# Substitutions in an antibody Fv against a Fusobacterium HTH protein

The target is an HTH cro/C1-type domain-containing protein from Fusobacterium.

Target sequence: MEDIKKIGIRISFNIKKIMKEKEMKQYELAKKLNRTPENMSYFFKCLENGGASNIKTLAKIANALNVDISIFFT

Starting Fv, numbered sequentially along each chain: VH: EVQLVQSGGGLVQPGRSLRLSCTASGFTDNDYGVSWVRQAPGKGLEWVGFIRYKIKGYTTEYAASVKGRFTISRDDSKSIAYLQMNSLKTEDTAVYYCTRSYDLRYYWGQGTLVTVSS VL: DVVMTQSPLSLPVTPGEPASISCRSSQSLLLSNGLTYLDWYLQKPGQSPQLLIYLASSRASGVPDRFSGSGSGTDFTLKISRVEAEDVGVYYCMQSLEPSSITFGPGTKVDIK

This is the structural model for those sequences.
């Protein structure tokens, strides 16, 4: 439980950092994933509160950002 | 290994031009902006400008002190960024660094000394 | 323009003792995404600047855990729990709210007494 929460926060942190470095706005990421901006905000909120995310969703985000998925877990 | 290698510095007279190069080695893509930062002798770090990458339209931004005189460009086929410095002034004398992010890390070139002196 | 200040500008230190450097910004560095865009760099003599801390409190890869960053909004601190001789150099804070408006603090020169 605590380890999963820490992992979720780390993943969210790293995704947001990459988005900032690449100047990818949240609405742009949402569009690439066929999500609404609200759904994308909910994704980050869930992840930061220890909510689960599946590998498919993380892989789509990695592809949209043009990075290896492994960078999210560092 | 991932690194930024710089070239092109030197001693020039005021009013002349110089072009600096920054070659990226070991980066798997060019989907990051490139910044130039300078440091006058005995002084702190000063941001000079920034060029965005292809998807962001290669747009540029400059510090007020160099705007209109300096131009940043890039050639992604060679993984090189350039700083073209025109109408050089003695106050442009500095070590010039290129920087860019890659995979959550920040990389800095080794620095290139530009001396503008009569 | 975001103005960055640092205190002290010169910091003589004794190896083995703690050190602390303060940085202030003229506006909040906290964005609506919940992240704080304040970085710390160390420039050792004769070297390029190297990243120590990013996003106010995250230690960069390979940076010893004696370095820590903290702060909120406009007021930030870099701490070194036990100074070593290799820690000498000039420490800069940097704001990175936008790539087009990056600014650095004036630097804090850390030297051995």
């Amino acid at each position: 439980m605590e380890d999963i929460k820490k992992i979720g926060i780390r993943i969210s942190f790293n995704i947001k950092k990459i988005m900032k470095e690449k100047e990818m706005k949240q609405y742009e990421l949402a569009k690439k994933l066929n999500r609404t901006p609200e759904n994308m905000s909910y994704f980050f909120k869930c992840l930061e509160n220890g909510g689960a995310s599946n590998i498919k969703t993380l892989a789509k985000i990695a592809n949209a950002l043009n990075v290896d998925i492994s960078i999210f877990f560092t | 290994e991932v690194q930024l290698v710089q070239s092109g510095g030197g001693l020039v007279q005021p009013g002349r031009s110089l072009r600096l190069s920054c070659t990226a080695s070991g980066f798997t893509d060019n989907d990051y902006g490139v910044s130039w930062v300078r440091q006058a002798p005995g002084k702190g770090l000063e941001w000079v400008g920034f060029i965005r990458y292809k998807i962001k339209g290669y747009t540029t931004e400059y510090a007020a002190s160099v705007k209109g005189r300096f131009t940043i460009s890039r050639d992604d086929s060679k993984s090189i960024a350039y700083l073209q410095m025109n109408s050089l002034k003695t106050e442009d004398t500095a070590v010039y660094y290129c920087t860019r992010s890659y995979d959550l890390r920040y990389y800095w070139g080794q620095g290139t000394l530009v001396t503008v002196s009569s | 323009d975001v103005v960055m200040t640092q205190s002290p500008l010169s910091l003589p230190v004794t190896p083995g003792e703690p050190a602390s450097i303060s940085c202030r910004s003229s506006q909040s560095l906290l964005l609506s995404n919940g992240l704080t865009y304040l970085d710390w760099y160390l420039q050792k003599p004769g070297q390029s600047p190297q990243l120590l801390i990013y996003l106010a409190s995250s230690r960069a890869s390979g940076v010893p855990d004696r370095f820590s960053g903290s702060g909120s909004g406009t007021d930030f601190t870099l701490k070194i729990s036990r100074v070593e001789a290799e820690d000498v150099g000039v420490y800069y804070c940097m704001q990175s709210l936008e790539p087009s408006s990056i600014t650095f603090g004036p630097g804090t020169k850390v030297d051995i007494k």

All structures and effects described here are computed predictions, and none has been confirmed by experiment.

Trial 1. Light-chain S58Q lengthens a CDR-L2 serine that rests against target F13. The predicted effect is neutral, and the starting Fv remains the working design. Glutamine lies against the same ring and finds no further partner, so its extra reach appears to go unused in this setting.

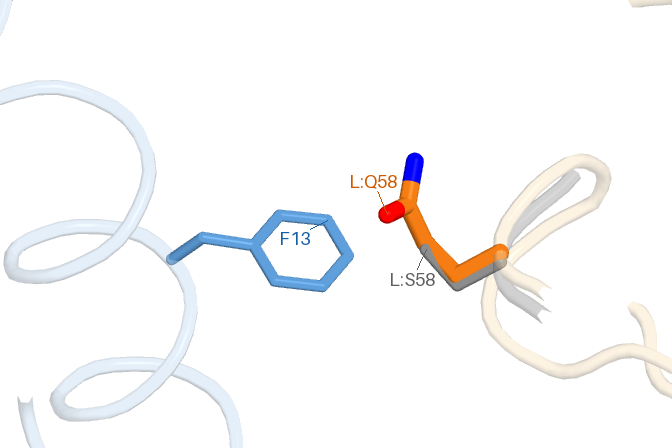
Light-chain S58Q beside target F13, with the old side chain in gray, the new one in orange and the target residue in blue. Dashes in these pictures mark polar contacts in a single prediction; a bond that most other predictions lack is treated as absent in the text.

Trial 2. Heavy-chain Y106W enlarges a CDR-H3 tyrosine that only grazes target K17 and E21. The variant ranks lower than the working design and is dropped. Tryptophan keeps no consistent contact with the target, possibly because its double ring is too bulky to settle beside these two charged residues.

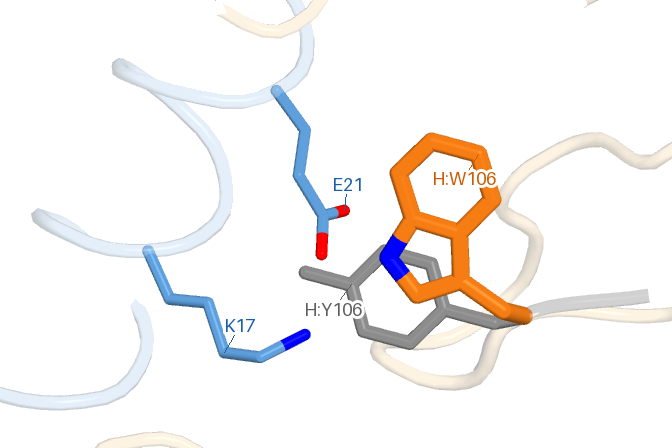
Heavy-chain Y106W with target K17 and E21.

Trial 3. Light-chain P99I replaces a CDR-L3 proline that sits against E23, in a target loop. The modelled interaction gets stronger, and P99I enters the working design. Isoleucine touches the same glutamate, so the contacts alone do not explain the gain. Its branched side chain may fit the nonpolar stem of E23 better, or losing the proline ring may let the backbone relax.

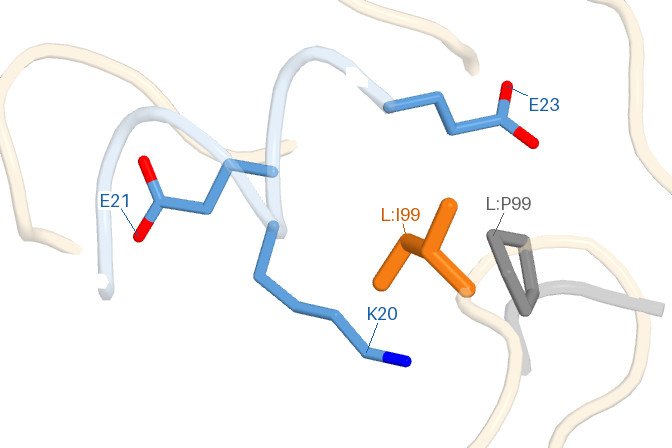
Light-chain P99I with target K20, E21 and E23.

Trial 4. Heavy-chain Y32P changes a CDR-H1 tyrosine that lies against target E21 and K22. The predicted effect is strongly negative, and tyrosine stays. Proline makes no lasting contact, and the binding pose moves. Heavy-chain S101, D103 and L104 lose their contacts with target E21, I71 and N14, respectively. Heavy-chain I55 now meets target K22 and L65, while heavy-chain D29 comes near the like charge of target E21. The aromatic ring probably helps seat the heavy chain, and proline may also distort the loop.

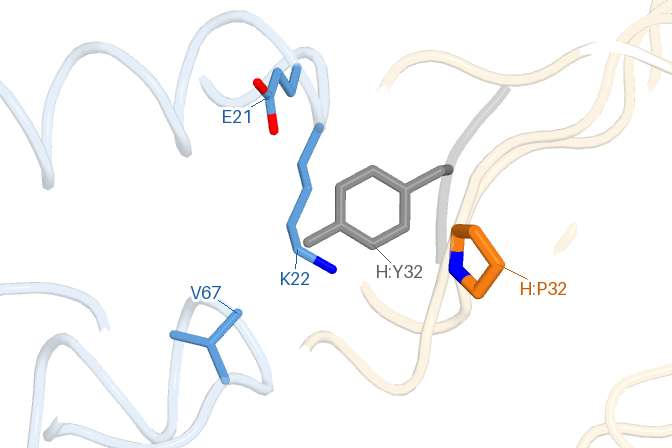
Heavy-chain Y32P with target E21, K22 and V67.

Trial 5. Heavy-chain F50N puts a small polar residue in place of a CDR-H2 phenylalanine that has only marginal contact with target E23. This variant ranks far lower and is discarded. Asparagine does not reliably reach the target, but so small a change in contacts does not account for so large a drop. One possibility is that the phenylalanine supports the neighboring binding loops from within the Fv.

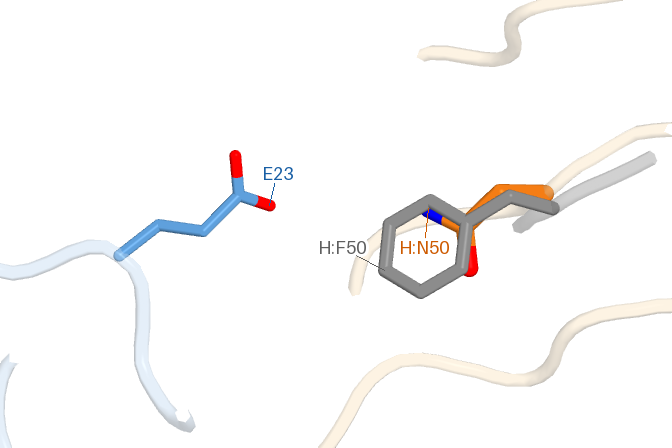
Heavy-chain F50N with target E23.

Trial 6. Heavy-chain Y32R brings a positive charge to the site where tyrosine meets target E21 and K22. The substitution is predicted to be harmful and is not kept. Arginine forms a salt bridge with E21 but also lies against the positively charged K22. Heavy-chain D29 gains a salt bridge to target K22 and light-chain I99 reaches target E21, whereas heavy-chain L104 leaves target I71 and light-chain Y54 leaves target K17. Together with trial 4, this suggests that an uncharged aromatic ring suits a site bordered by opposite charges.

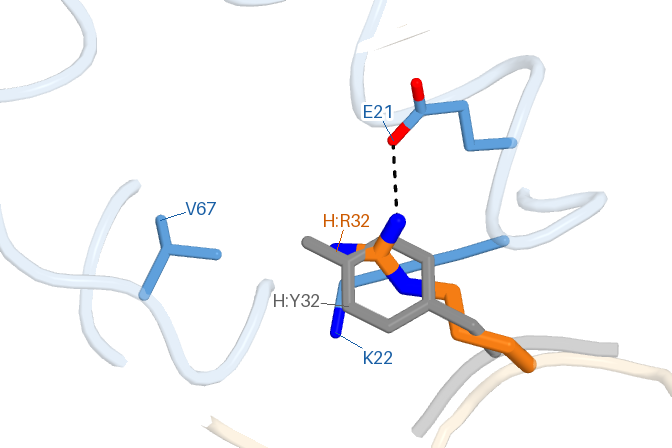
Heavy-chain Y32R with target E21, K22 and V67.

Trial 7. Light-chain L35V/S58Q alters two loops. In the working design, L35 in CDR-L1 contacts target K16, and S58 in CDR-L2 just brushes target F13. The predicted effect is positive, and both substitutions are carried forward. Valine touches F13 as well as K16, while glutamine rests on F13 and hydrogen-bonds to target R10. Heavy-chain S101 and Y106 gain hydrogen bonds to target E21, although a few contacts disappear, including the salt bridge from heavy-chain K56 to target E28. S58Q alone makes no difference in trial 1, so the gain may come from valine or from the combination; L35V is not tested alone.

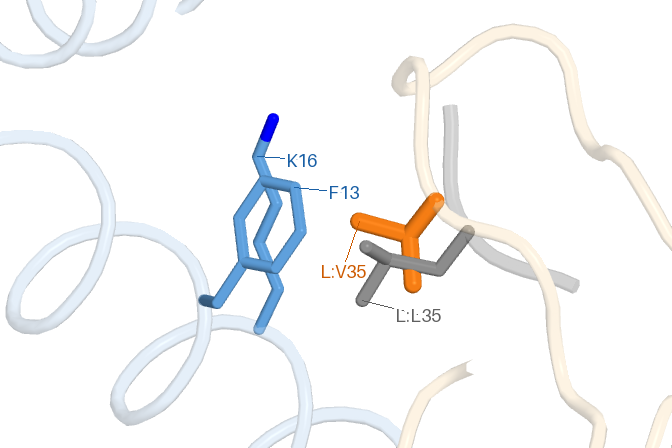
Light-chain L35V with target F13 and K16.

Trial 8. Heavy-chain D31E extends a CDR-H1 aspartate that hydrogen-bonds to target N66 and, through its backbone, to target K22. The modelled interaction is essentially unchanged, so the working design keeps aspartate. Glutamate retains the bond to N66, rests against it, and trades the backbone bond for a salt bridge with K22. Light-chain E98 also pairs with target K25. Such charge pairs may add little because they cost both hydration and side-chain freedom.

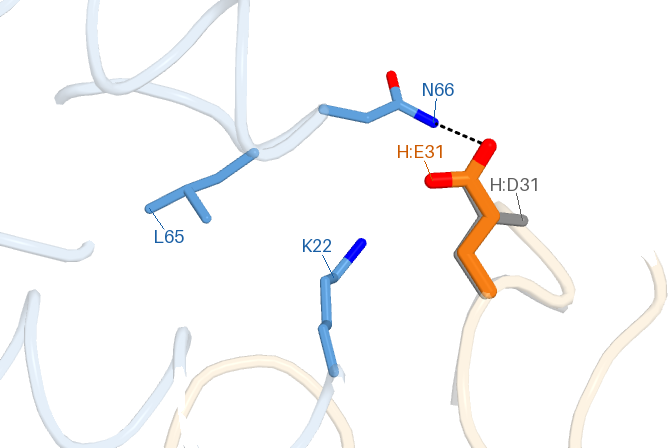
Heavy-chain D31E with target K22, L65 and N66.

Trial 9. Heavy-chain R52L/light-chain Y54R changes both chains. R52, in CDR-H2, lies against target E23 and forms a salt bridge with it, while the framework residue Y54 hydrogen-bonds to target R10 and N14 and touches target K17. The pair ranks far below the working design and is rejected. The variant cannot be placed on the target with confidence, so its contacts are unknown. Leucine cannot form the salt bridge, and the new arginine would face the positive R10 and K17. Either change, or both, could be responsible.

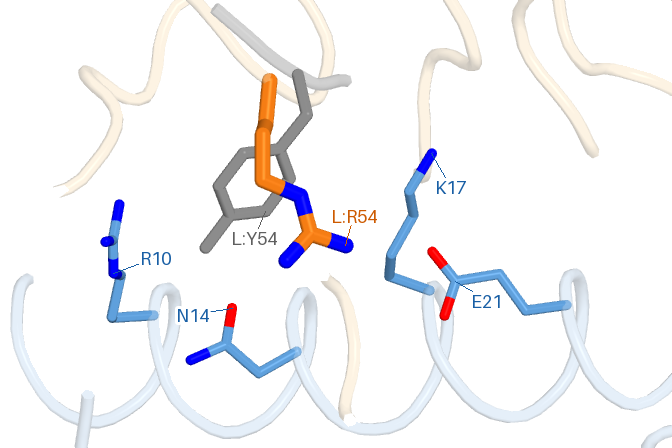
Light-chain Y54R laid onto the working design's pose, with target R10, N14, K17 and E21.

Trial 10. Light-chain Y37A removes a CDR-L1 ring that leans on target K20. The substitution is predicted to be helpful and joins the working design. Alanine hardly reaches K20, but other light-chain residues close in: L31 settles against the lysine and S96 gains two hydrogen bonds to it, one through its backbone, while the backbone bond from L97 is lost. Removing the ring seems to give the lysine room to reach better partners.

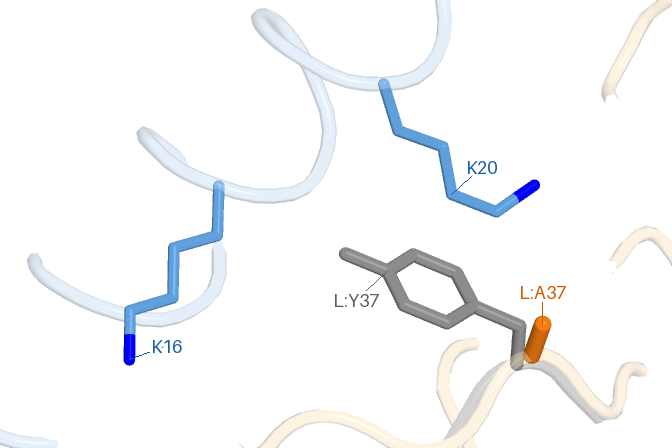
Light-chain Y37A with target K16 and K20.

Trial 11. Light-chain L55V shortens a CDR-L2 leucine that spans target F13 and K17. The modelled interaction gets weaker, and leucine is retained. Valine touches only F13. The two target residues lie about one helical turn apart, and covering both probably takes the longer side chain.

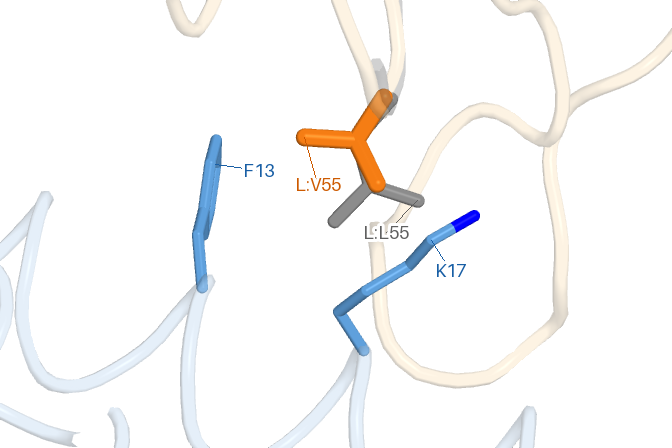
Light-chain L55V with target F13 and K17.

Trial 12. Light-chain N33D adds a negative charge in CDR-L1, where asparagine rests on target K16 and hydrogen-bonds to it through its own backbone. The change is predicted to be harmless but brings no gain, and it is not adopted. Aspartate makes the same contacts, and elsewhere light-chain E98 is no longer close to the like-charged target E23. Either residue can supply a backbone bond, which may explain the tolerance.

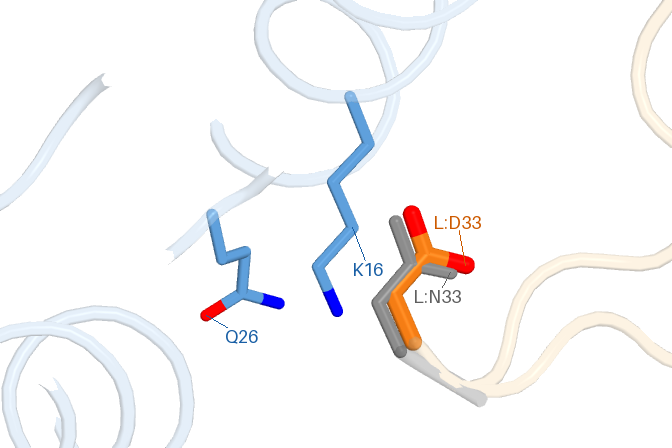
Light-chain N33D with target K16 and Q26.

Trial 13. Heavy-chain Y53F/light-chain L31R changes two residues that face lysines. Y53, in CDR-H2, lies against target K22 and hydrogen-bonds to that residue's backbone, while L31, in CDR-L1, contacts target K20. The predicted effect is large and negative, and neither substitution is kept. Both new side chains touch the same partners as before, but the hydrogen bond is gone. Light-chain E98 also moves away from target E23. The missing hydroxyl and the positive charge next to K20 are both plausible causes, and this trial does not separate them.

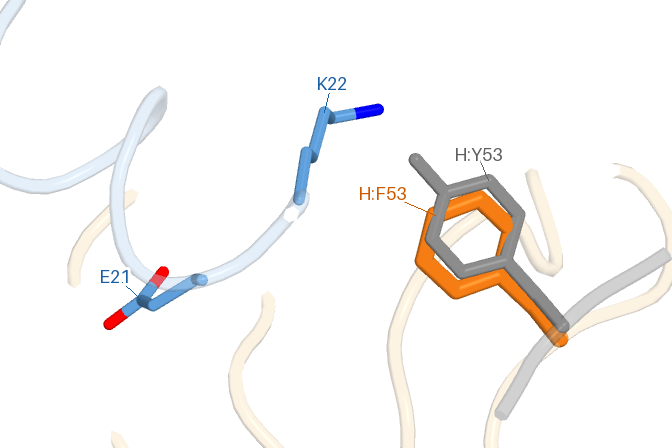
Heavy-chain Y53F with target E21 and K22.

Trial 14. Heavy-chain S101E/light-chain S100Y enlarges two serines. The first, in CDR-H3, touches and hydrogen-bonds to target E21, and the second, in CDR-L3, only skims target E23. The combination is predicted to be very harmful, and both serines stay. No reliable binding arrangement emerges from which to read new contacts. Glutamate might be repelled by E21 and tyrosine might crowd the region near E23, but neither can be singled out.

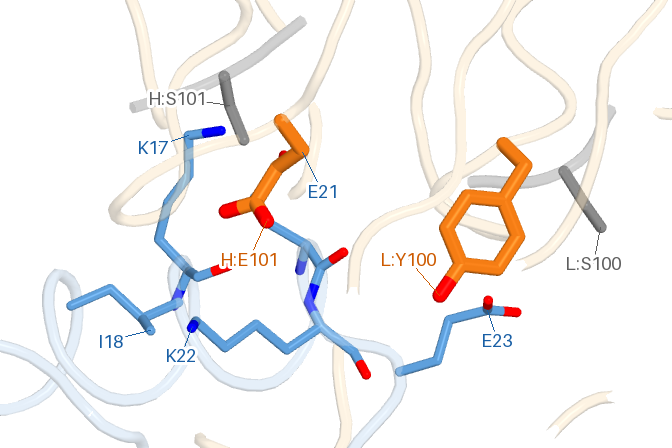
Heavy-chain S101E/light-chain S100Y laid onto the working design's pose, with target K17, I18, E21, K22 and E23.

Trial 15. Heavy-chain Y106N shrinks the CDR-H3 tyrosine, which by now touches and hydrogen-bonds to both target K17 and E21. The variant ranks higher and becomes the working design. Asparagine keeps only a hydrogen bond to K17, so the contacts do not explain the improvement. Since the larger tryptophan ranks lower in trial 2, a compact polar residue may simply fit this space with less strain.

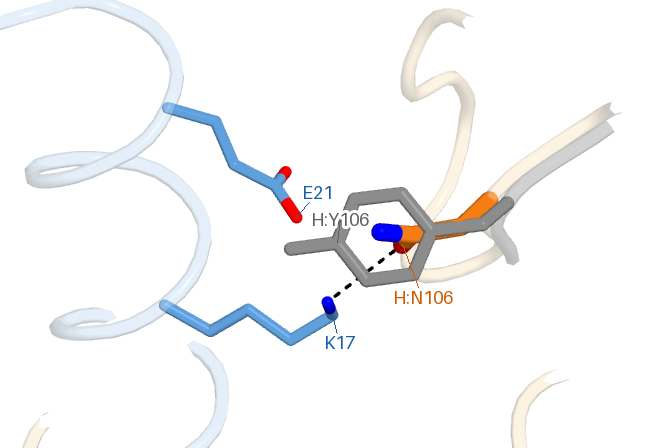
Heavy-chain Y106N with target K17 and E21.

The best design overall is the working design after trial 15, which ranks far higher than the start and has a confidently predicted interface. It carries heavy-chain Y106N and light-chain L35V/Y37A/S58Q/P99I.

Final sequence: VH: EVQLVQSGGGLVQPGRSLRLSCTASGFTDNDYGVSWVRQAPGKGLEWVGFIRYKIKGYTTEYAASVKGRFTISRDDSKSIAYLQMNSLKTEDTAVYYCTRSYDLRNYWGQGTLVTVSS VL: DVVMTQSPLSLPVTPGEPASISCRSSQSLLLSNGVTALDWYLQKPGQSPQLLIYLASQRASGVPDRFSGSGSGTDFTLKISRVEAEDVGVYYCMQSLEISSITFGPGTKVDIK

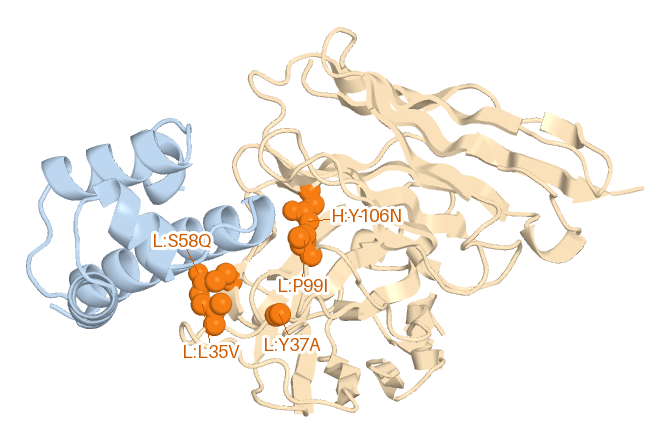
The whole final complex, with the target in pale blue, the Fv in pale orange and the side chains that differ from the start as orange spheres.

The predictions favor a binder that covers the target's helical surface from R10 to K22 and the adjoining E23. On the light chain, this means aliphatic side chains at V35 and L55 around target F13, with position 55 long enough to reach target K17, and uncharged hydrogen-bonding groups at Y54 and Q58 facing target R10. A small residue at light-chain position 37 is favored, leaving target K20 to light-chain L31 and S96, and isoleucine is preferred to proline at light-chain position 99.

On the heavy chain, the predictions favor aromatic Y32 against target E21 and K22, retention of F50 despite its scant contact, and a compact polar residue at position 106. The best design also keeps hydrophobic heavy-chain L104 against target N14, K17, I18 and I71, though no trial varies it. Heavy-chain R52 supplies a positive charge for target E23, and heavy-chain Y53 and S101 offer hydroxyls to the backbone of target K22 and to target E21, respectively. The case for keeping these three rests on their contacts and on paired substitutions only.

The predictions argue against extra bulk at heavy-chain position 106, loss of the rings at heavy-chain positions 32 and 50, and shortening light-chain L55. More tentatively, they disfavor new charges beside like charges on the target, and an added salt bridge is not in itself enough to strengthen the modelled interaction.